The starting design is a 73-residue minibinder whose two helices lie against a nucleoside diphosphate kinase regulator from Bacteroidota. Nothing here has been assayed: the structures and all effects on binding are a model's predictions.

Target sequence: MNNITVTTNDHKRLTALLEFASIKTIMPEIEKLLYNKLIVARALPQESISKHVITMNSRVLLKELSSEREIELTITYPQDANNRERKVSILSPIGIALLGRQVGDQVSWKIPGGTGQFEIVDVRYQPEAVGDFHL

Starting design: QKSIGLDYIEFFLENGGGFEKILSKLVDAQKKKKKSKGENKEKYEKLVEKLKELYKEKEKNLVKSFLKKLRKQ

The binder's first helix supplies most of the interface. Its Leu6 and Ile9 sit on a largely hydrophobic patch around target Ile71 and Phe118, the backbone of its Gly5 and Leu6 hydrogen-bonds to target Glu64, and its Asp7 forms a salt bridge with target Arg69. Farther along, it passes target Asn83 and reaches Ile26. The second helix covers target Pro112 with Val63, Phe66 and Leu67. Each candidate is built on and compared with the baseline, the best design up to that point.

K56L, in the second helix, leaves predicted binding about the same. Binder Lys56 has no stable partner, whereas leucine reaches target Ile26. The added hydrophobic contact brings no evident benefit, and the mutation is not kept.

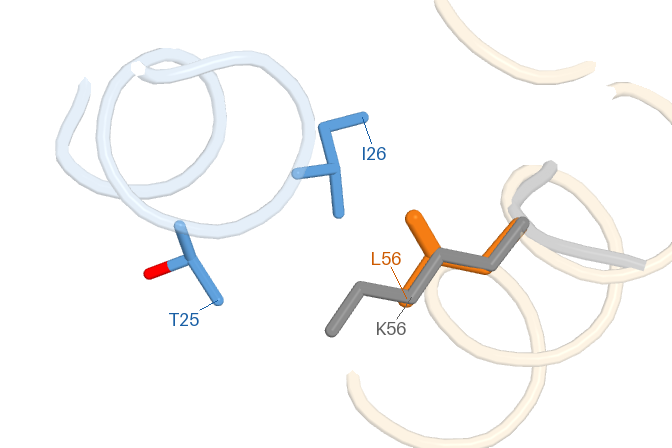
K56L beside target Thr25 and Ile26, with the old side chain in gray, the new one in orange and target residues in blue. Only one of the repeated predictions is pictured each time, with dashes for its possible hydrogen bonds; the description keeps to bonds found in a majority of the models.

With E20Q, midway along the first helix, predicted affinity rises. Binder Glu20 only rests against target Ala81. Glutamine keeps that contact and adds hydrogen bonds to target Asn83 and to the backbone of Lys87 and Ser89. The two side chains are similar in size, but an amide can donate hydrogen bonds where a carboxylate only accepts them, and it is less costly to withdraw from water, which probably explains the gain. Packing also shifts elsewhere, with binder Phe12 meeting target Val88 and binder Tyr55 leaving target Ile26. This candidate becomes the baseline.

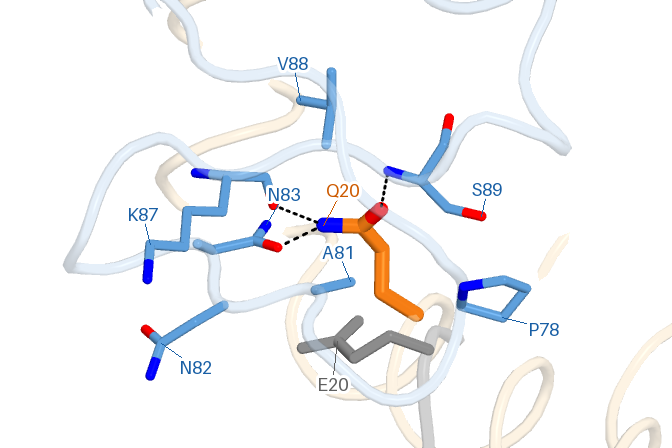
E20Q among target Ala81, Asn83, Lys87 and Ser89.

L70I, near the end of the second helix, has a neutral predicted effect. Binder Leu70 only grazes target Pro112, and isoleucine makes no lasting contact, so the position appears too peripheral for this swap to matter. Leucine stays.

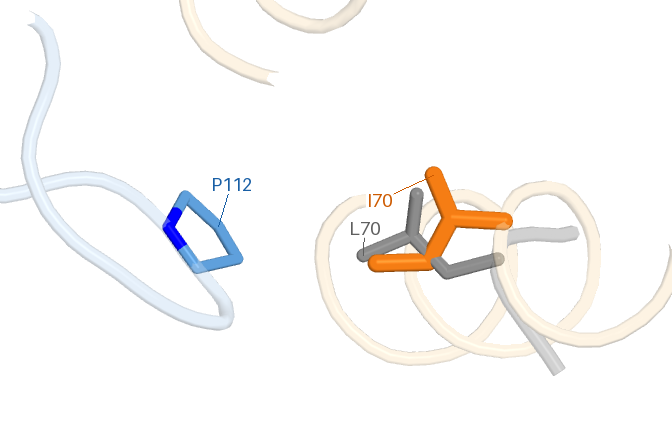
L70I near target Pro112.

When Q30L and K56D are made together, predicted binding is stronger. In the baseline, Gln30 of the first helix touches target Ala21 and Ile26 and hydrogen-bonds to Thr25; leucine retains only the Ile26 contact. Binder position 56 has no regular partner as either lysine or aspartate, while nearby Lys52 gains a hydrogen bond to the backbone of target Ile26. Leucine may suit that nonpolar side chain better, or the charge reversal may help position Lys52, but neither mutation is tested alone. Both join E20Q in the baseline.

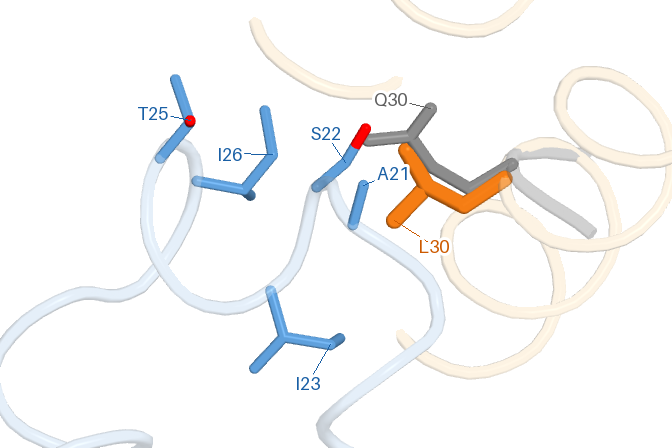
Q30L beside target Ala21, Thr25 and Ile26.

Predicted affinity holds level with K31I, in the first helix. Binder Lys31 lies against target Phe20, whereas isoleucine meets Ala21, and binder Lys34 loses its hydrogen bond to the backbone of target Glu19. This looks like an exchange of comparable contacts along one target loop, and it is not adopted.

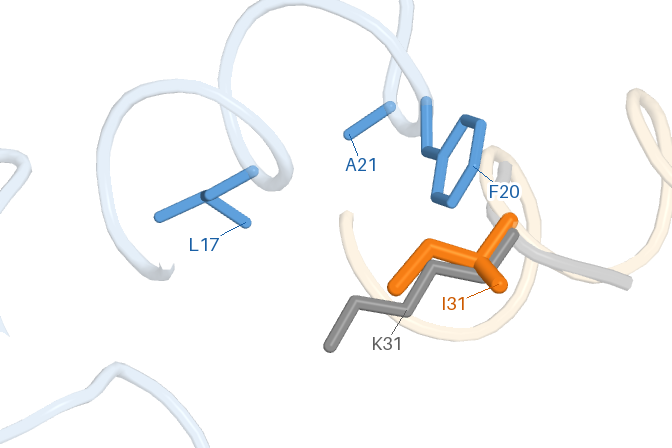
K31I near target Leu17, Phe20 and Ala21.

G18E makes no appreciable difference to predicted binding. Neither glycine nor glutamate at this first-helix position engages the target. Glutamate generally favors a helix more than glycine does, but no advantage shows here, and the baseline stands.

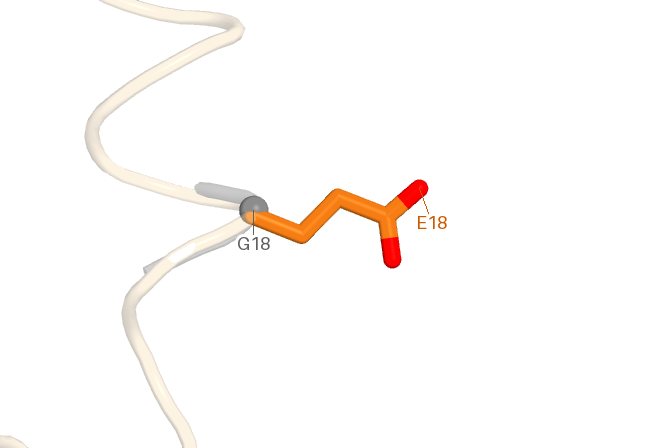
G18E, with no target residue close enough to be drawn.

For K31I combined with V48A, the predicted effect is neutral. Binder Ile31 now touches target Ala21 as well as the Phe20 that lysine contacted, although the bond from binder Lys34 to target Glu19 is again lost. Position 48, in the second helix, stays out of the interface with either side chain. Neither mutation is retained.

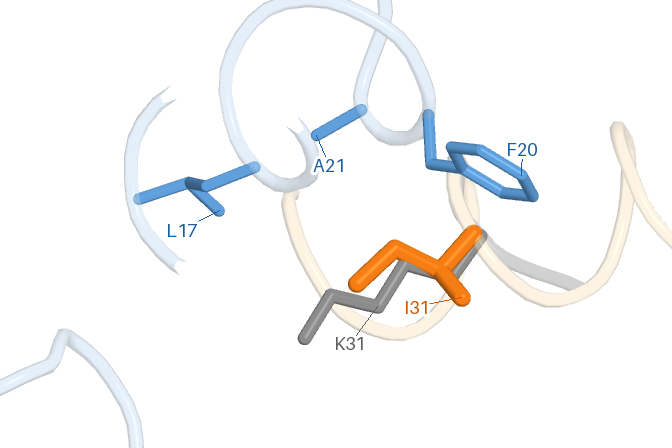
K31I in the paired candidate, with target Leu17, Phe20 and Ala21.

V63T, in the second helix, leaves predicted affinity essentially unchanged. Threonine has nearly the shape of valine and rests on target Pro112 as valine does, suggesting that this contact tolerates a hydroxyl without profiting from it. The baseline keeps valine.

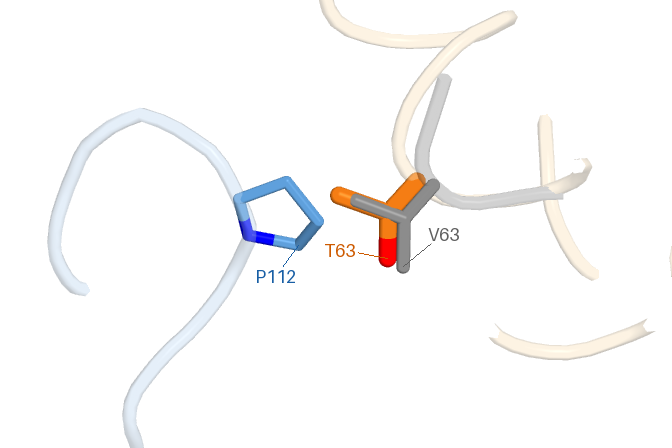
V63T against target Pro112.

With I9L and K31I together, predicted binding is neither stronger nor weaker. Binder Ile9 nestles among target Ile71, Leu73, Ile94, Trp109 and Phe118, and leucine keeps all of these except Trp109. Binder Ile31 again trades target Phe20 for Ala21. The hydrophobic patch seems to accept either aliphatic shape, and the pair is set aside.

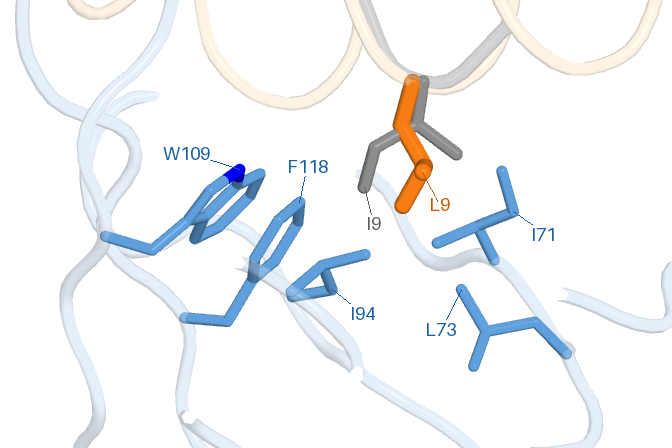
I9L among target Ile71, Leu73, Ile94, Trp109 and Phe118.

Pairing S24A with V63T has little predicted effect. Residue 24 of the first helix only skims target Pro78 and Gln79, as serine or alanine, and binder Thr63 preserves the contact with target Pro112. The interface is much as before, and so the baseline remains.

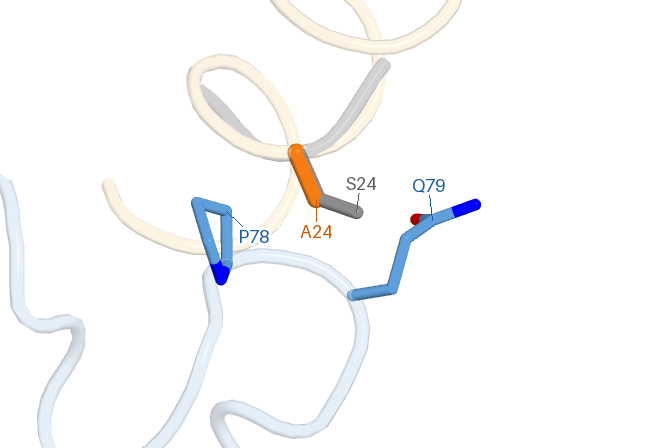
S24A near target Pro78 and Gln79.

L23A and K34S, both in the first helix, leave predicted affinity about where it was. Binder Leu23 sits against target Met27 and Leu91, while alanine scarcely reaches Met27. Binder Lys34 touches target Phe20 and bonds to the Glu19 backbone, while serine bonds to the Phe20 backbone instead. Contact with target Pro78 also passes from binder Val27 to Ser24. The contacts do not explain why losing the leucine's packing costs so little. Neither mutation is carried forward.

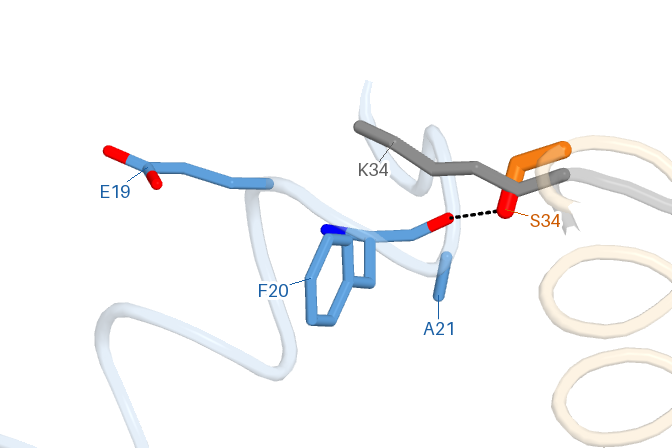
K34S beside target Glu19, Phe20 and Ala21.

The predicted effect of L6I is neutral. Isoleucine reproduces leucine's packing on target Glu64, Arg69, Glu70, Ile71 and Phe118, along with its backbone hydrogen bond to Glu64. Binder Glu10 gains a salt bridge to target Arg69 as binder Ser3 loses a hydrogen bond to target Glu64, changes that may offset each other. Leucine is retained.

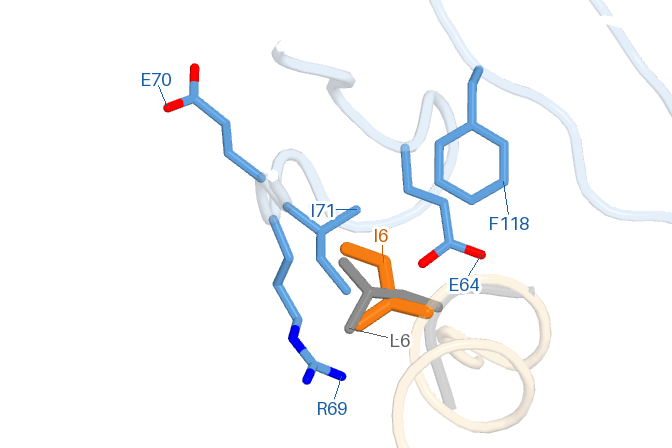
L6I among target Glu64, Arg69, Glu70, Ile71 and Phe118.

With G5E and V27L, both in the first helix, predicted affinity falls sharply. Binder Gly5 hydrogen-bonds through its backbone to target Glu64. Glutamate loses that bond, presses against target Ile111, Gly116 and Phe118, and sets its negative charge beside that of Glu64. Binder Ile9 and Leu13 also lose touch with target Leu73. At binder position 27, leucine keeps valine's contact with target Pro78 and adds Ile23 and Leu91. Repulsion and crowding at position 5 are the likeliest cause, although a contribution from the bulkier Leu27 cannot be excluded. The candidate is rejected, even though both new side chains touch more of the target.

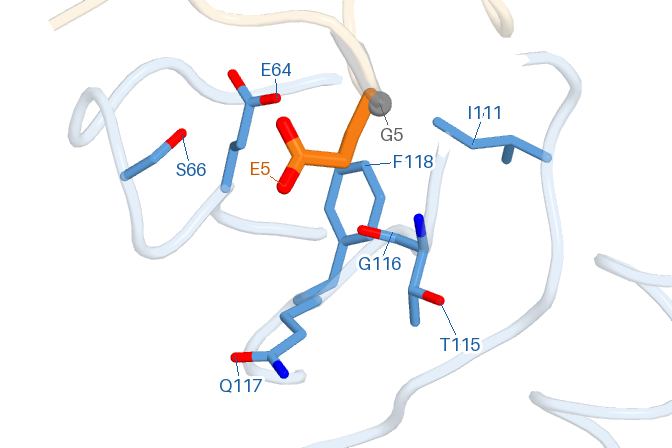
G5E among target Glu64, Ile111, Gly116 and Phe118.

S24A on its own leaves predicted binding much the same. Alanine, like serine, makes only glancing contact with target Pro78 and Gln79, so the hydroxyl seems to contribute little. The baseline is unchanged.

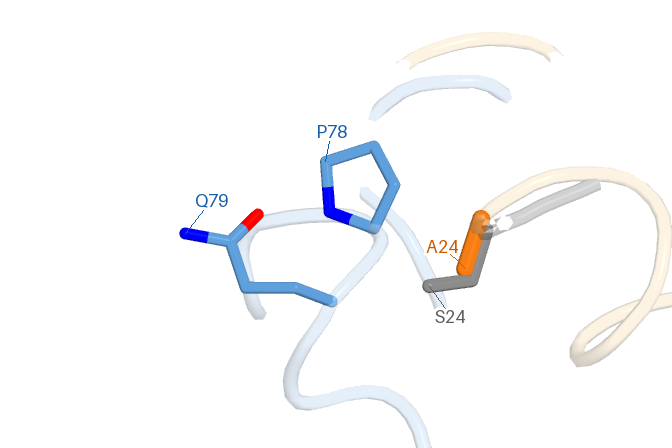
S24A as a single mutation, beside target Pro78 and Gln79.

Predicted affinity is steady with G17A, in the first helix. The added methyl group turns a marginal approach to target Asn83 into a packing contact. There is apparently room for it, but so small a contact with a polar residue may be worth little, and it is not kept.

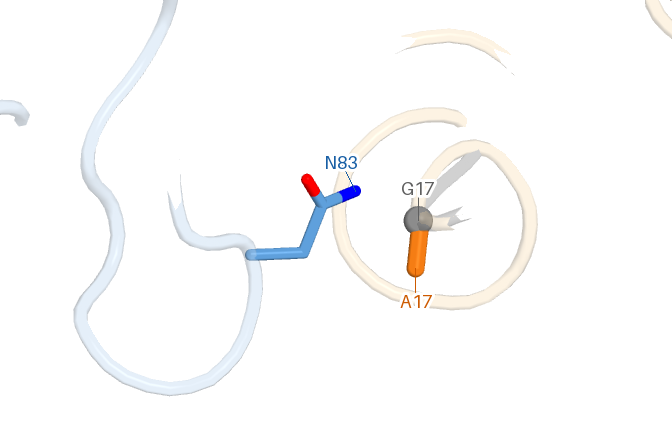
G17A next to target Asn83.

Together, S3P and L6I have no clear predicted effect. Ser3, in the binder's opening loop, hydrogen-bonds to target Glu64, Ser66 and Ser67, whereas proline simply leans on Ser67. Binder Ile6 keeps leucine's contacts, and the salt bridge from binder Glu10 to target Arg69 reappears. That bridge may compensate, or the serine's bonds may offer little over bonds to water. The baseline stands.

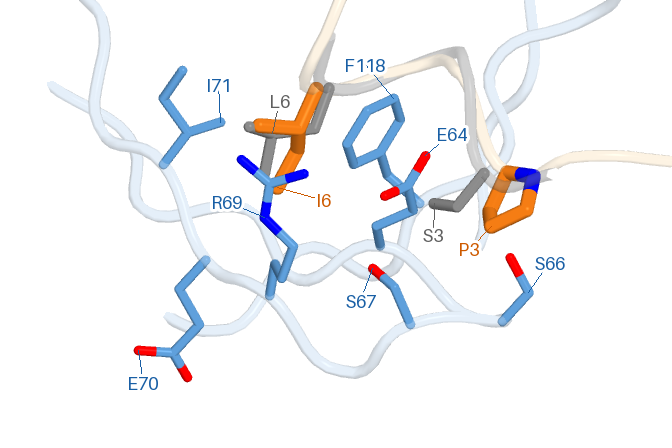
S3P and L6I with target Glu64, Ser66, Ser67, Arg69 and Ile71.

K31V with K34H gives predicted binding similar to the baseline's. Binder Val31 meets target Ala21 in place of Phe20, and binder His34 stays on target Phe20 without lysine's bond to the Glu19 backbone. This end of the first helix again appears permissive, and both lysines remain.

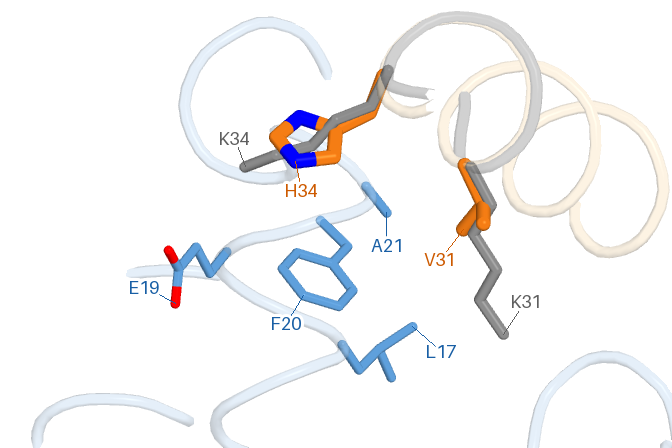
K31V and K34H near target Leu17, Glu19, Phe20 and Ala21.

K34H alone does not noticeably move predicted affinity. Histidine preserves the packing on target Phe20 and gives up the hydrogen bond to Glu19, supporting the inference that this bond is dispensable. The mutation is not adopted.

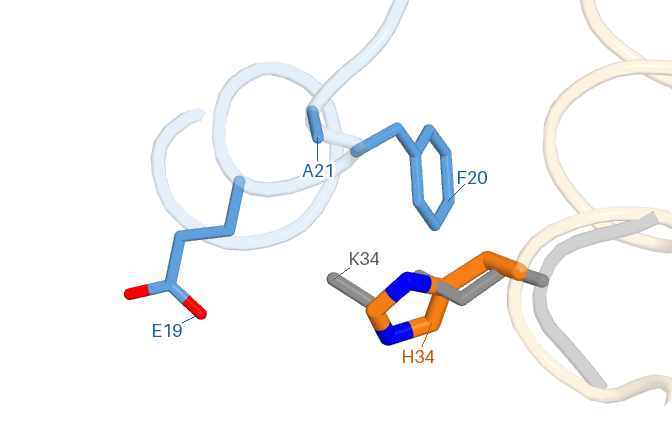
K34H beside target Glu19, Phe20 and Ala21.

The best design overall carries E20Q, Q30L and K56D. Its predicted binding is much stronger than that of the starting design, and its interface is modelled with confidence.

Final design: QKSIGLDYIEFFLENGGGFQKILSKLVDALKKKKKSKGENKEKYEKLVEKLKELYDEKEKNLVKSFLKKLRKQ

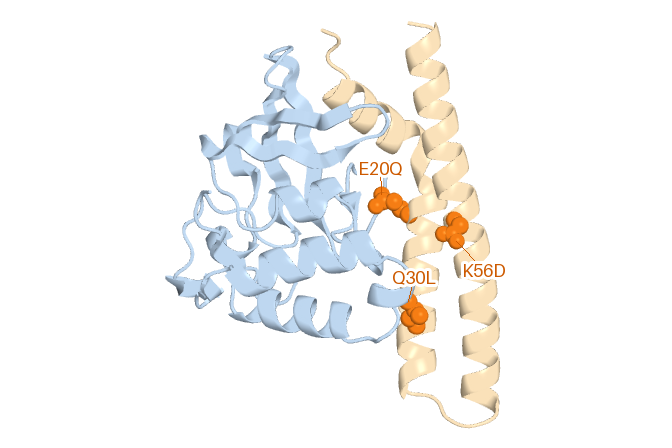
The final complex, with the target in pale blue, the binder in pale orange and the side chains changed by E20Q, Q30L and K56D as orange spheres.

Against this target, the predictions favor a binder that seats aliphatic side chains at positions 6 and 9 on the patch around target Ile71 and Phe118, with leucine or isoleucine acceptable at either. At binder position 20 they favor a neutral amide that can bond to target Asn83 and the backbone of Lys87 and Ser89, the only gain traced to a single mutation. Binder Leu30, against target Ile26, and Asp56 are favored as a pair. Binder Asp7 pairs with target Arg69, and binder Val63, Phe66 and Leu67 cover target Pro112, although of these only position 63 is varied, and it also accepts threonine.

The substitutions tried at binder positions 3, 17, 18, 23, 24, 31, 34, 48 and 70 bring little predicted change, even when contacts come or go. What the predictions disfavor is G5E with V27L, most plausibly because it forces an acidic side chain against target Glu64. The safer choice is to keep Val27 and leave glycine at position 5, where the binder's backbone can approach the target closely.